# Side-chain replacements in a minibinder against a GIY-YIG domain-containing protein

The target was a GIY-YIG domain-containing protein from Aeromicrobium sp. A1-2.

Target sequence: MQVSKRIREWWVYVVELEPEASRRVSAKGVVYVGETSLLSELRFAKHMSGHKAARKVHQYGRHLRPDLAPKSAFLSRENSLKAERRTATRLRNQGYIVFGGQGIPFMVDSATLLASKLTRG

Starting binder sequence: SELEKELASNLKGFMKEFKKYKKATGQSGRKLKDFSKDELAEFFRENPDAFEYMSDAVDDMEELAQ

Predicted complex (target, then binder):
């Protein structure tokens, strides 16, 4: 018998990618930024098996970089998605080539653009 | 090119997840263009797989622009 709800935690994670993931070159390397309510290691394993995987991580993933990720969980997905975007921006400013980490408003704009192209945009 | 084929595959995956969402929410007759920004935001919040397909497509488009 459960008396209280479990609070869902959300994590931002970073995966180091093979340099071949990008046509660009960076001395810092290439990374992917994502967010998950799973353990980061479990999410990485799902990527590597190809199950509901980001293509860049499935094809080019090396390992997690917990040193590049936020150290704390987020209690709402909205906050974790904001942190995902901030993490991607921070890593780009440090010189990494970054995939993922675009955030909900950017995805909405991307889908709107796709819709206009499907209707002869 | 192989990157263009990857982009097409990611957009196809996105549209497949969008179709599933419409069926699950009783919106089968609505096209992508008919969804407001708020409705699309809710769709992406509820559908991590669709988010990932679109994220991959955006990454592909950025690589094609290089």
């Amino acid at each position: 018998m459960q008396v209280s709800k479990r609070i869902r935690e959300w994590w931002v994670y970073v995966v180091e990618l093979e340099p071949e993931a990008s046509r660009r070159v960076s001395a810092k390397g290439v990374v992917y930024v994502g967010e998950t309510s799973l353990l980061s290691e479990l999410r990485f394993a799902k990527h590597m098996s190809g199950h509901k995987a980001a293509r860049k991580v499935h094809q080019y993933g090396r390992h997690l970089r917990p040193d590049l990720a936020p150290k704390s969980a987020f209690l709402s997905r909205e906050n974790s998605l904001k942190a995902e975007r901030r993490t991607a921006t921070r890593l780009r400013n440090q010189g990494y080539i970054v995939f993922g980490g675009q955030g909900i408003p950017f995805m909405v704009d991307s889908a709107t653009l796709l819709a206009s192209k499907l209707t002869r945009g | 090119s192989e990157l263009e084929k990857e982009l097409a595959s990611n957009l196809k995956g996105f549209m497949k997840e969008f179709k599933k969402y419409k069926k699950a929410t009783g919106q089968s007759g609505r096209k992508l263009k008919d969804f407001s920004k708020d409705e699309l935001a809710e769709f992406f919040r509820e559908n991590p797989d669709a988010f990932e397909y679109m994220s991959d497509a955006v990454d592909d488009m950025e690589e094609l622009a290089q």

Every structure and every effect on binding described here was predicted by computation rather than measured.

## D59F and L64D

In binder helix 4, D59 lay against target F99 and hydrogen-bonded to Q102 and the G100 backbone, while L64 only grazed target R23. With both replaced, predicted affinity fell. F59 rested on target K56 and F99, but its ring could not make the hydrogen bonds. Their loss was a likely cause, although L64D may have contributed.

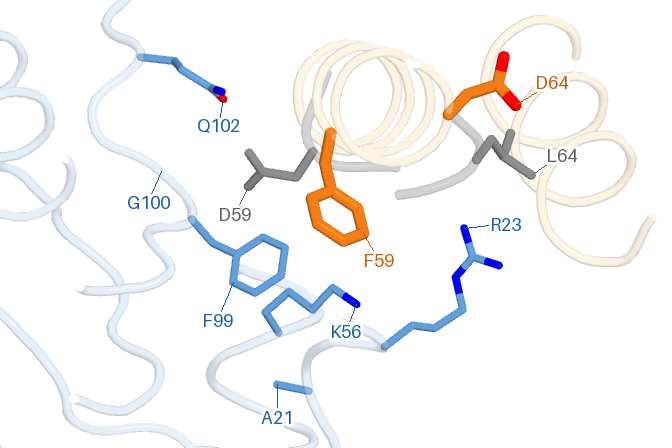
D59F and L64D near target R23, K56, F99, G100 and Q102, with old side chains gray, new ones orange and target residues blue. The close-ups each come from a single predicted structure, whose polar contacts are dashed; some don't hold up in repeat predictions, and the text doesn't count them.

## A41P and D59E

A41, in binder helix 3, lightly touched target I104 and V108, and D59 bonded to target G100 and Q102. This design was inferior by the score, and its position on the target was uncertain. Proline may have distorted the helix, or the longer glutamate may have overshot its partners.

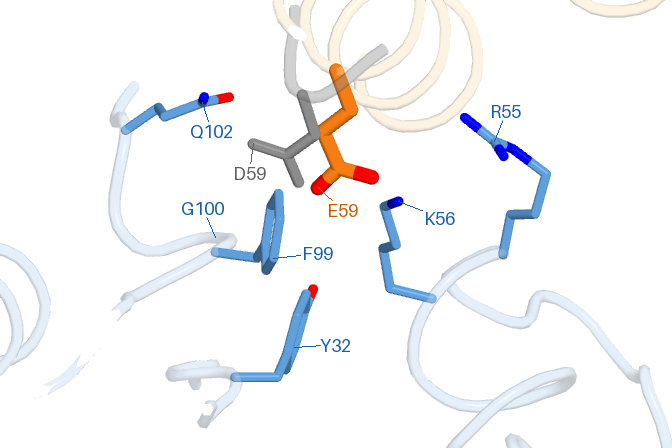
D59E with target F99, G100 and Q102.

## E63K

Near the end of helix 4, binder E63 formed a salt bridge with target R24, hydrogen-bonded to S22 and the R23 backbone, and touched F99. Reversing its charge lowered predicted affinity. K63 found no lasting partner and the binder shifted, suggesting that this arginine-bearing part of the target preferred an acid.

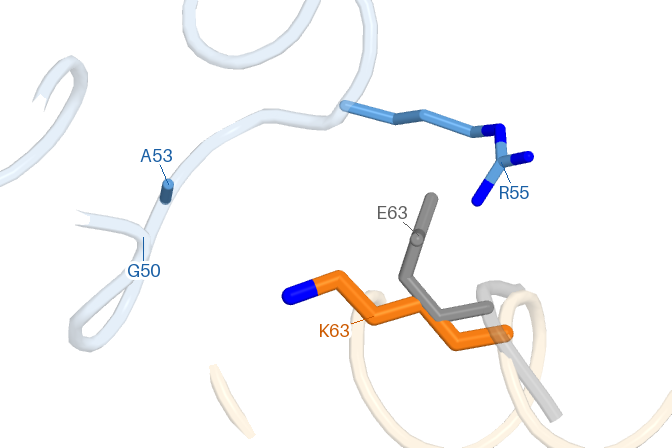
E63K near target G50, A53 and R55, with the old binder laid onto the new pose.

## L32E

From a binder loop, L32 nestled against target L114 and A115. The glutamate design scored as inferior to the running best. E32 merely brushed A115, probably because a charged group was a poor substitute for leucine on this nonpolar surface.

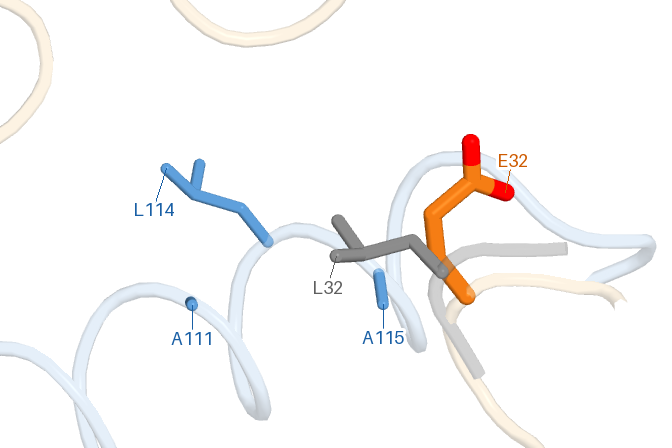
L32E beside target A111, L114 and A115.

## E6G and M54E

Binder E6, in helix 1, formed a salt bridge with target R55, and M54, in helix 4, sat against target M107, S110 and A111. Predicted affinity fell sharply, and no reliable bound arrangement emerged. Placing a charge in the methionine's largely nonpolar site was a plausible cause, but glycine also removed a salt bridge and could have loosened helix 1.

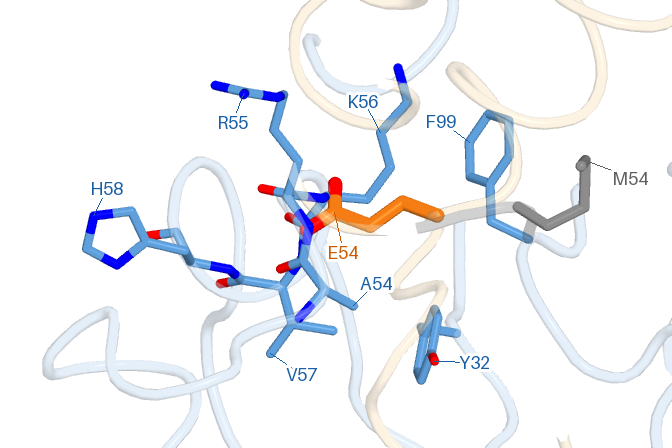
M54E, with the variant laid onto the earlier pose and target Y32, R55, K56 and F99 drawn.

## M15G and P48L

M15, in binder helix 2, leaned on target L118, while P48, in helix 4, skimmed target R77. The design was about level with the running best by the score and was not kept. G15 lost the L118 contact, L48 stayed marginal, and binder E52 gained a salt bridge with target R43. The methionine contact thus seemed dispensable, unless its loss was compensated.

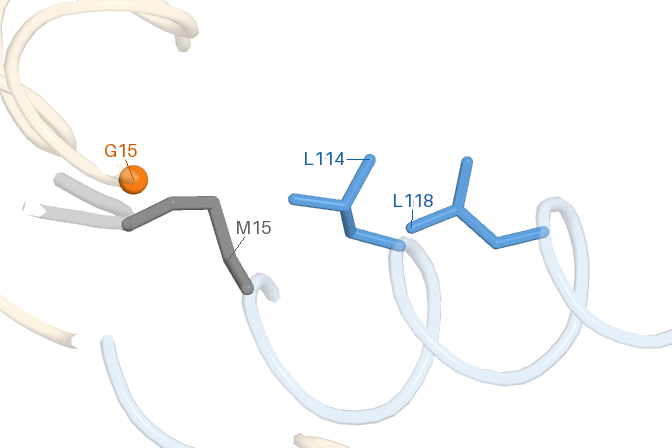
M15G near target L114 and L118.

## K37R and L64Y

In binder helix 3, K37 lay along target V108 and paired with D109; L64 sat at the fringe of target R23. Predicted affinity was essentially unchanged. R37 reproduced both lysine interactions, as might be expected of another long, positive side chain, and Y64 remained peripheral.

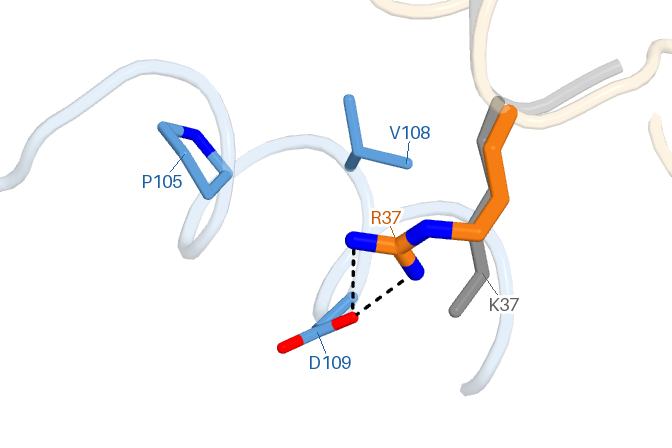
K37R with target P105, V108 and D109.

## F14Q and L40Q

Binder F14, in helix 2, contacted target L114, and L40, in helix 3, contacted target V108. With glutamine at both positions, the design was far inferior by the score and could not be placed with confidence. Polar amides probably weakened the hydrophobic face presented to the target helix, and perhaps the binder's own core. Neither replacement was tested alone.

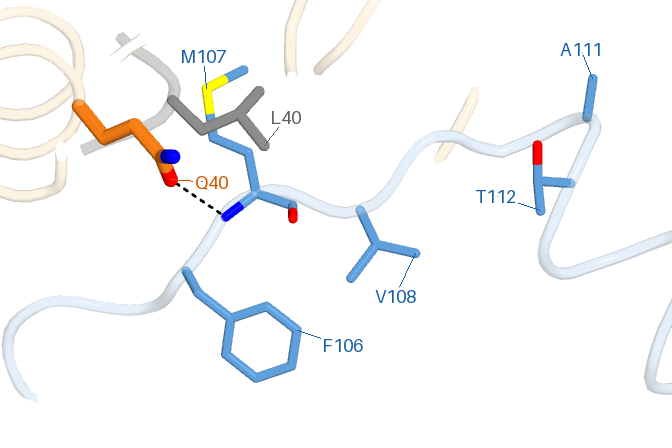
L40Q near target M107, V108, A111 and T112.

## K37A and L64H

These replacements removed the binder lysine that bridged to target D109 and the leucine that grazed target R23. Predicted affinity held roughly steady, and the starting design remained the running best. A37 scarcely reached target V108 and H64 had no persistent contact, so the salt bridge appeared to contribute little.

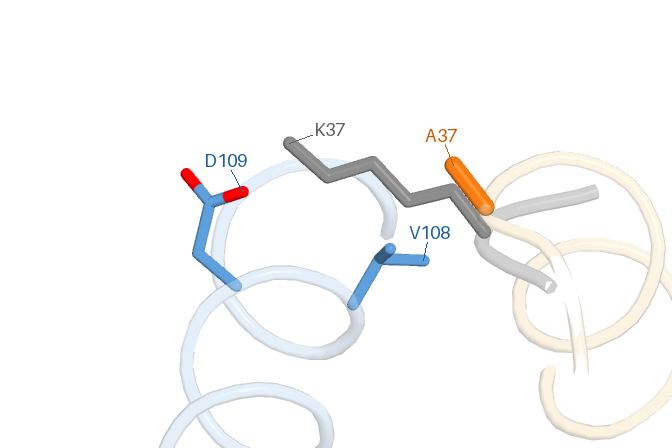
K37A beside target V108 and D109.

## S55R and D60N

In helix 4, binder S55 hydrogen-bonded to target Q102, whereas D60 had no regular partner. Predicted affinity rose, and both replacements entered the running best.

Binder R55 still bonded to Q102, and added a hydrogen bond to target Y32, a salt bridge with E84 and packing against G100 and G101. N60 lightly touched target K56. The arginine's contacts offered one explanation, but removing the charge beside binder D59 could also have mattered, and this design could not separate the two.

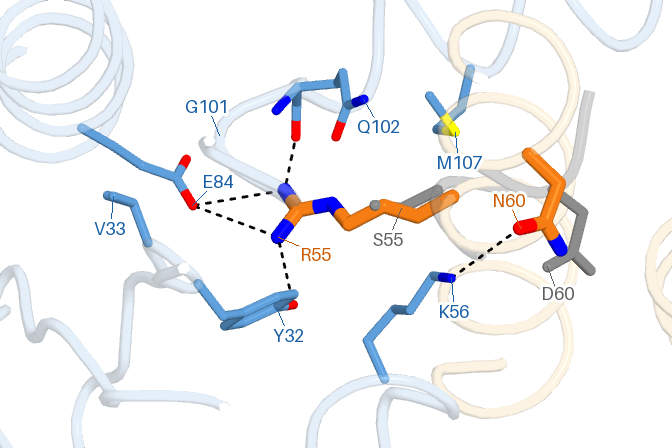
S55R and D60N with target Y32, K56, E84 and Q102.

## R55K and E63K

Binder R55 now reached target Y32, E84 and Q102, and E63 still paired with target R24. Lysine at both positions made the design inferior by the score. In a shifted pose, K55 touched only target M107, K63 came close to the positive target K56, and binder D59 lost its hold on target F99, G100 and Q102. Both charge repulsion and lost hydrogen bonds were plausible causes.

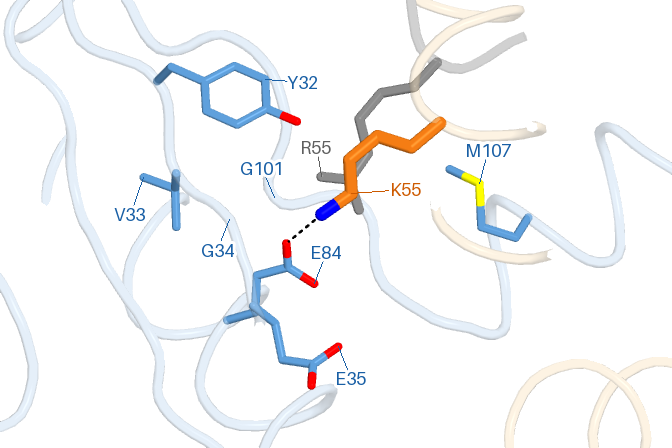
R55K near target Y32, E84 and M107.

## K37V and R55Y

Binder K37 contacted target V108 and D109, while binder R55 extended past target G100 and G101 and paired with E84. A large fall in predicted affinity followed these replacements, leaving no dependable pose. Because position 37 had tolerated alanine, the bulky tyrosine was the likelier cause, although valine also suits helices less well.

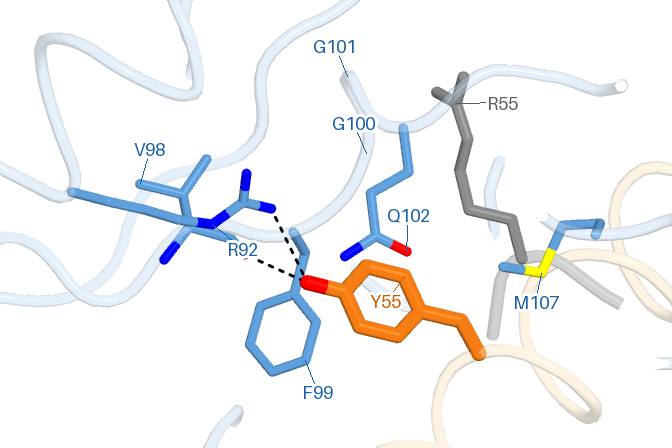
R55Y with target F99, G100, G101 and Q102.

## K33S

In the running best, binder loop residue K33 made only glancing contact with target A115 and R120. Serine left the score about where it was and was not retained. S33 lay just within reach of target A115 and T119, so one marginal contact had apparently replaced another.

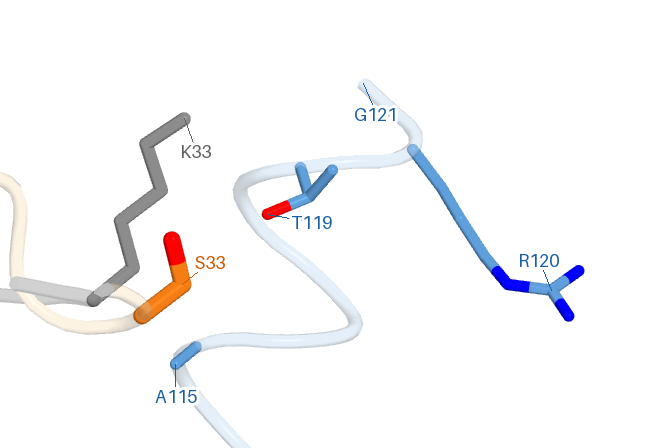
K33S near target A115, T119 and R120.

## A41G and E63H

Binder A41 bordered target I104 and V108, and E63 engaged target S22, R23, R24 and F99. By the score, this design was far inferior. G41 kept the faint contacts of alanine, but H63 had no stable partner, and binder R55 and D59 each lost interactions. Removing the acid may have unsettled helix 4, while glycine may have destabilized helix 3.

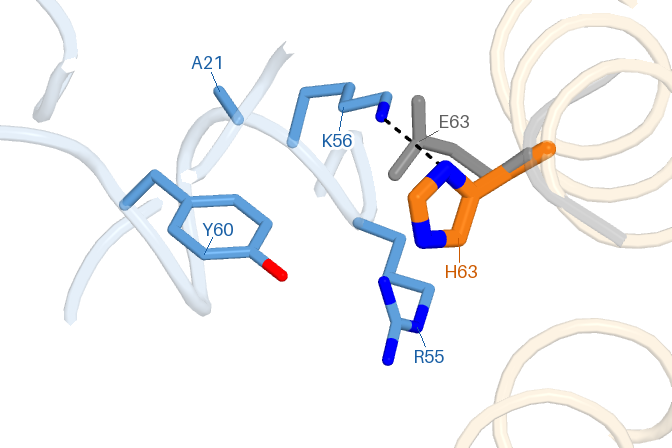
E63H near target A21, R55, K56 and Y60, with the old binder superimposed on the new pose.

## L32M and E63F

Binder L32 rested on target L114 and A115, and E63 supplied the salt bridge to target R24. Predicted affinity fell steeply. M32 preserved the leucine's contacts, whereas F63 moved onto target K56 and binder R55 lost part of its grip on target Q102. This pointed to the missing carboxylate, without excluding a cost from methionine.

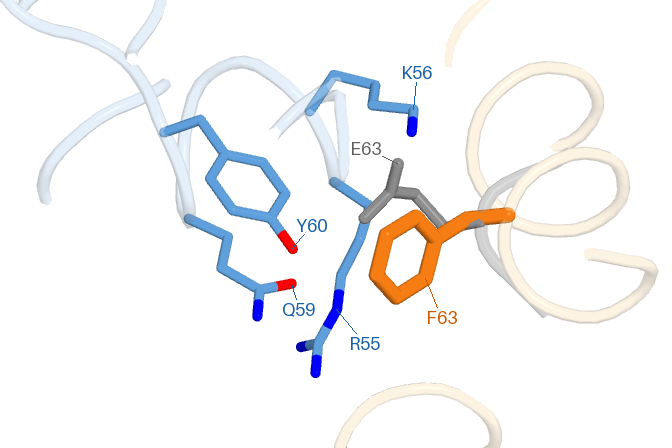
E63F near target R55, K56, Q59 and Y60, with the old binder laid onto the new pose.

## R45Y and E63Y

R45, in binder helix 3, lay against target I104, while E63 bonded to the target segment from S22 to R24. The double tyrosine design was inferior by the score. The binder shifted, with Y45 touching target E78 and I104, and Y63 touching target K56 and hydrogen-bonding to Y60. These new contacts apparently did not make up for those of the glutamate.

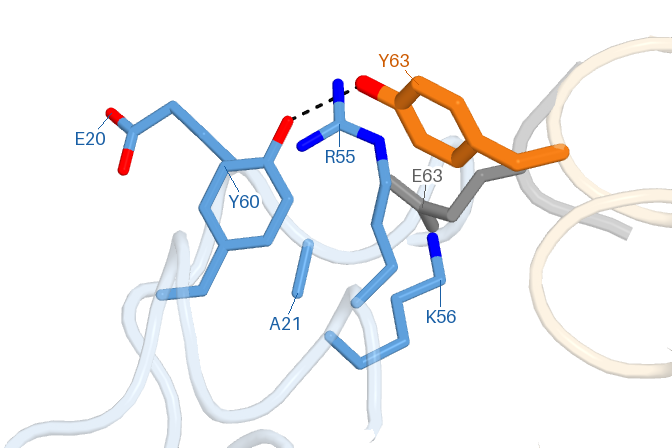
E63Y near target A21, K56 and Y60, with the old binder overlaid on the new pose.

## A8P and K33S

Both positions lay in binder loops: A8 had no consistent target contact, and K33 brushed target A115 and R120. This design was superior by the score and became the running best, carrying both replacements forward.

P8 made no steady contact either, and S33 stayed marginal. However, binder L3 left target R23 and, along with E4 and L7, settled against target L118. Binder R55 and E63 lost their hydrogen bonds to target Y32 and S22, respectively. Since K33S alone had been neutral, proline was probably responsible, alone or together with serine. Its restricted backbone may have redirected the binder's N-terminal segment.

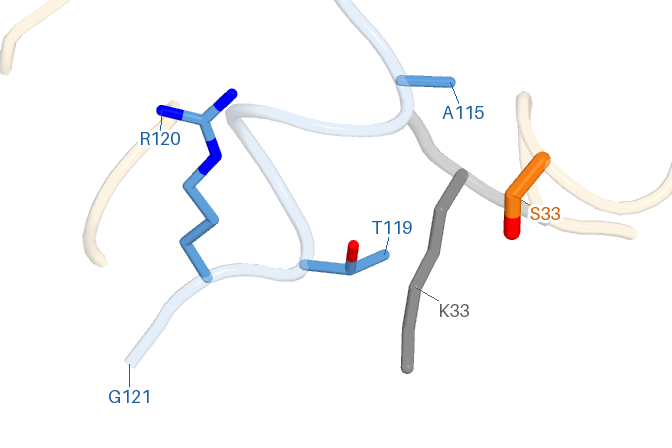
K33S with target A115, T119, R120 and G121.

## L7N and M54Y

Binder loop residue L7 now touched target L118, and M54 still fitted against target M107, S110 and A111. Replacing both caused predicted affinity to fall greatly, and the bound arrangement became uncertain. Together with the M54E design, this suggested that the site suited a flexible, nonpolar side chain better than a charge or a large ring. In both cases, however, a second replacement could have shared the blame.

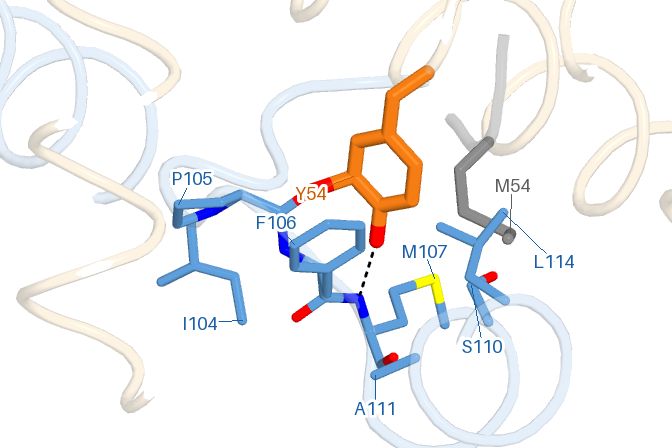
M54Y among target F106, M107, S110, A111 and L114.

## R55S

Binder R55 paired with target E84, lay against G100 and G101, and hydrogen-bonded to Q102. When the original serine was restored, predicted affinity rose, giving a new running best.

S55 kept a hydrogen bond to target Q102 and touched M107. Binder E52 exchanged an unfavorable approach to target E35 for a salt bridge with R43, and binder D56 met target A54, although binder L64 left target L113 and L114. The smaller residue may have let helix 4 seat more comfortably. The earlier gain from S55R and D60N may therefore have come from N60, or arginine may have been useful only before the loops changed.

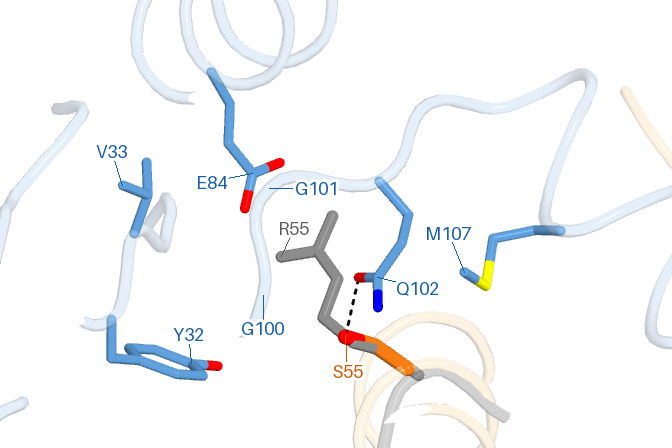
R55S with target Y32, E84, Q102 and M107.

## What the predictions favored

The R55S design was the best overall. It differed from the start by A8P, K33S and D60N, was far superior by the score, and had a confidently predicted interface.

Final binder sequence: SELEKELPSNLKGFMKEFKKYKKATGQSGRKLSDFSKDELAEFFRENPDAFEYMSDAVDNMEELAQ

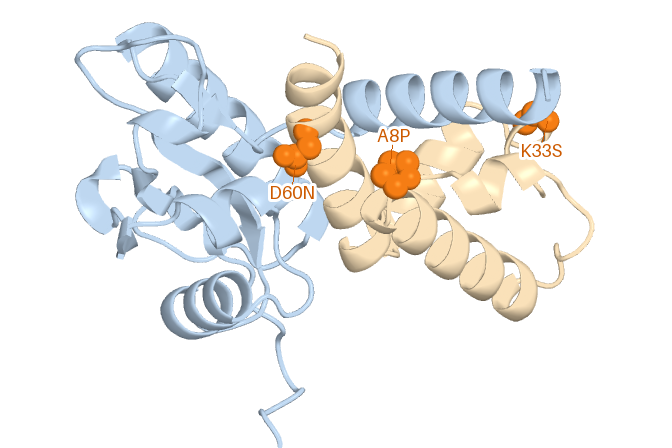
The final complex, with the target pale blue, the binder pale orange and side chains that differ from the start as orange spheres.

The predictions favored a hydrophobic face against the target's helical stretch from I104 to L118. Binder L3, L11, F14, L32, L40, F44, F51, M54 and V58 supplied most of it, though several were never varied. Designs that put polar or charged residues at 14, 32, 40 or 54 had lower predicted affinity, with only L32E tested alone.

Along helix 4, they favored a small hydrogen-bonding residue at 55 for target Q102, aspartate at 59 for target G100 and Q102, and glutamate at 63, which finally paired with target K56. Every design that replaced E63 was inferior by the score. Proline at 8 and asparagine at 60, which ended against target R55, each accompanied a gain, whereas positions 15, 33, 37, 48 and 64 tolerated at least some change.

The predictions thus argued for keeping the nonpolar face and the acids at 59 and 63, and for avoiding lysine or aromatic rings at 63. Less certainly, because the replacements came in pairs, they argued against tyrosine at 54 or 55 and helix-breaking residues at 41.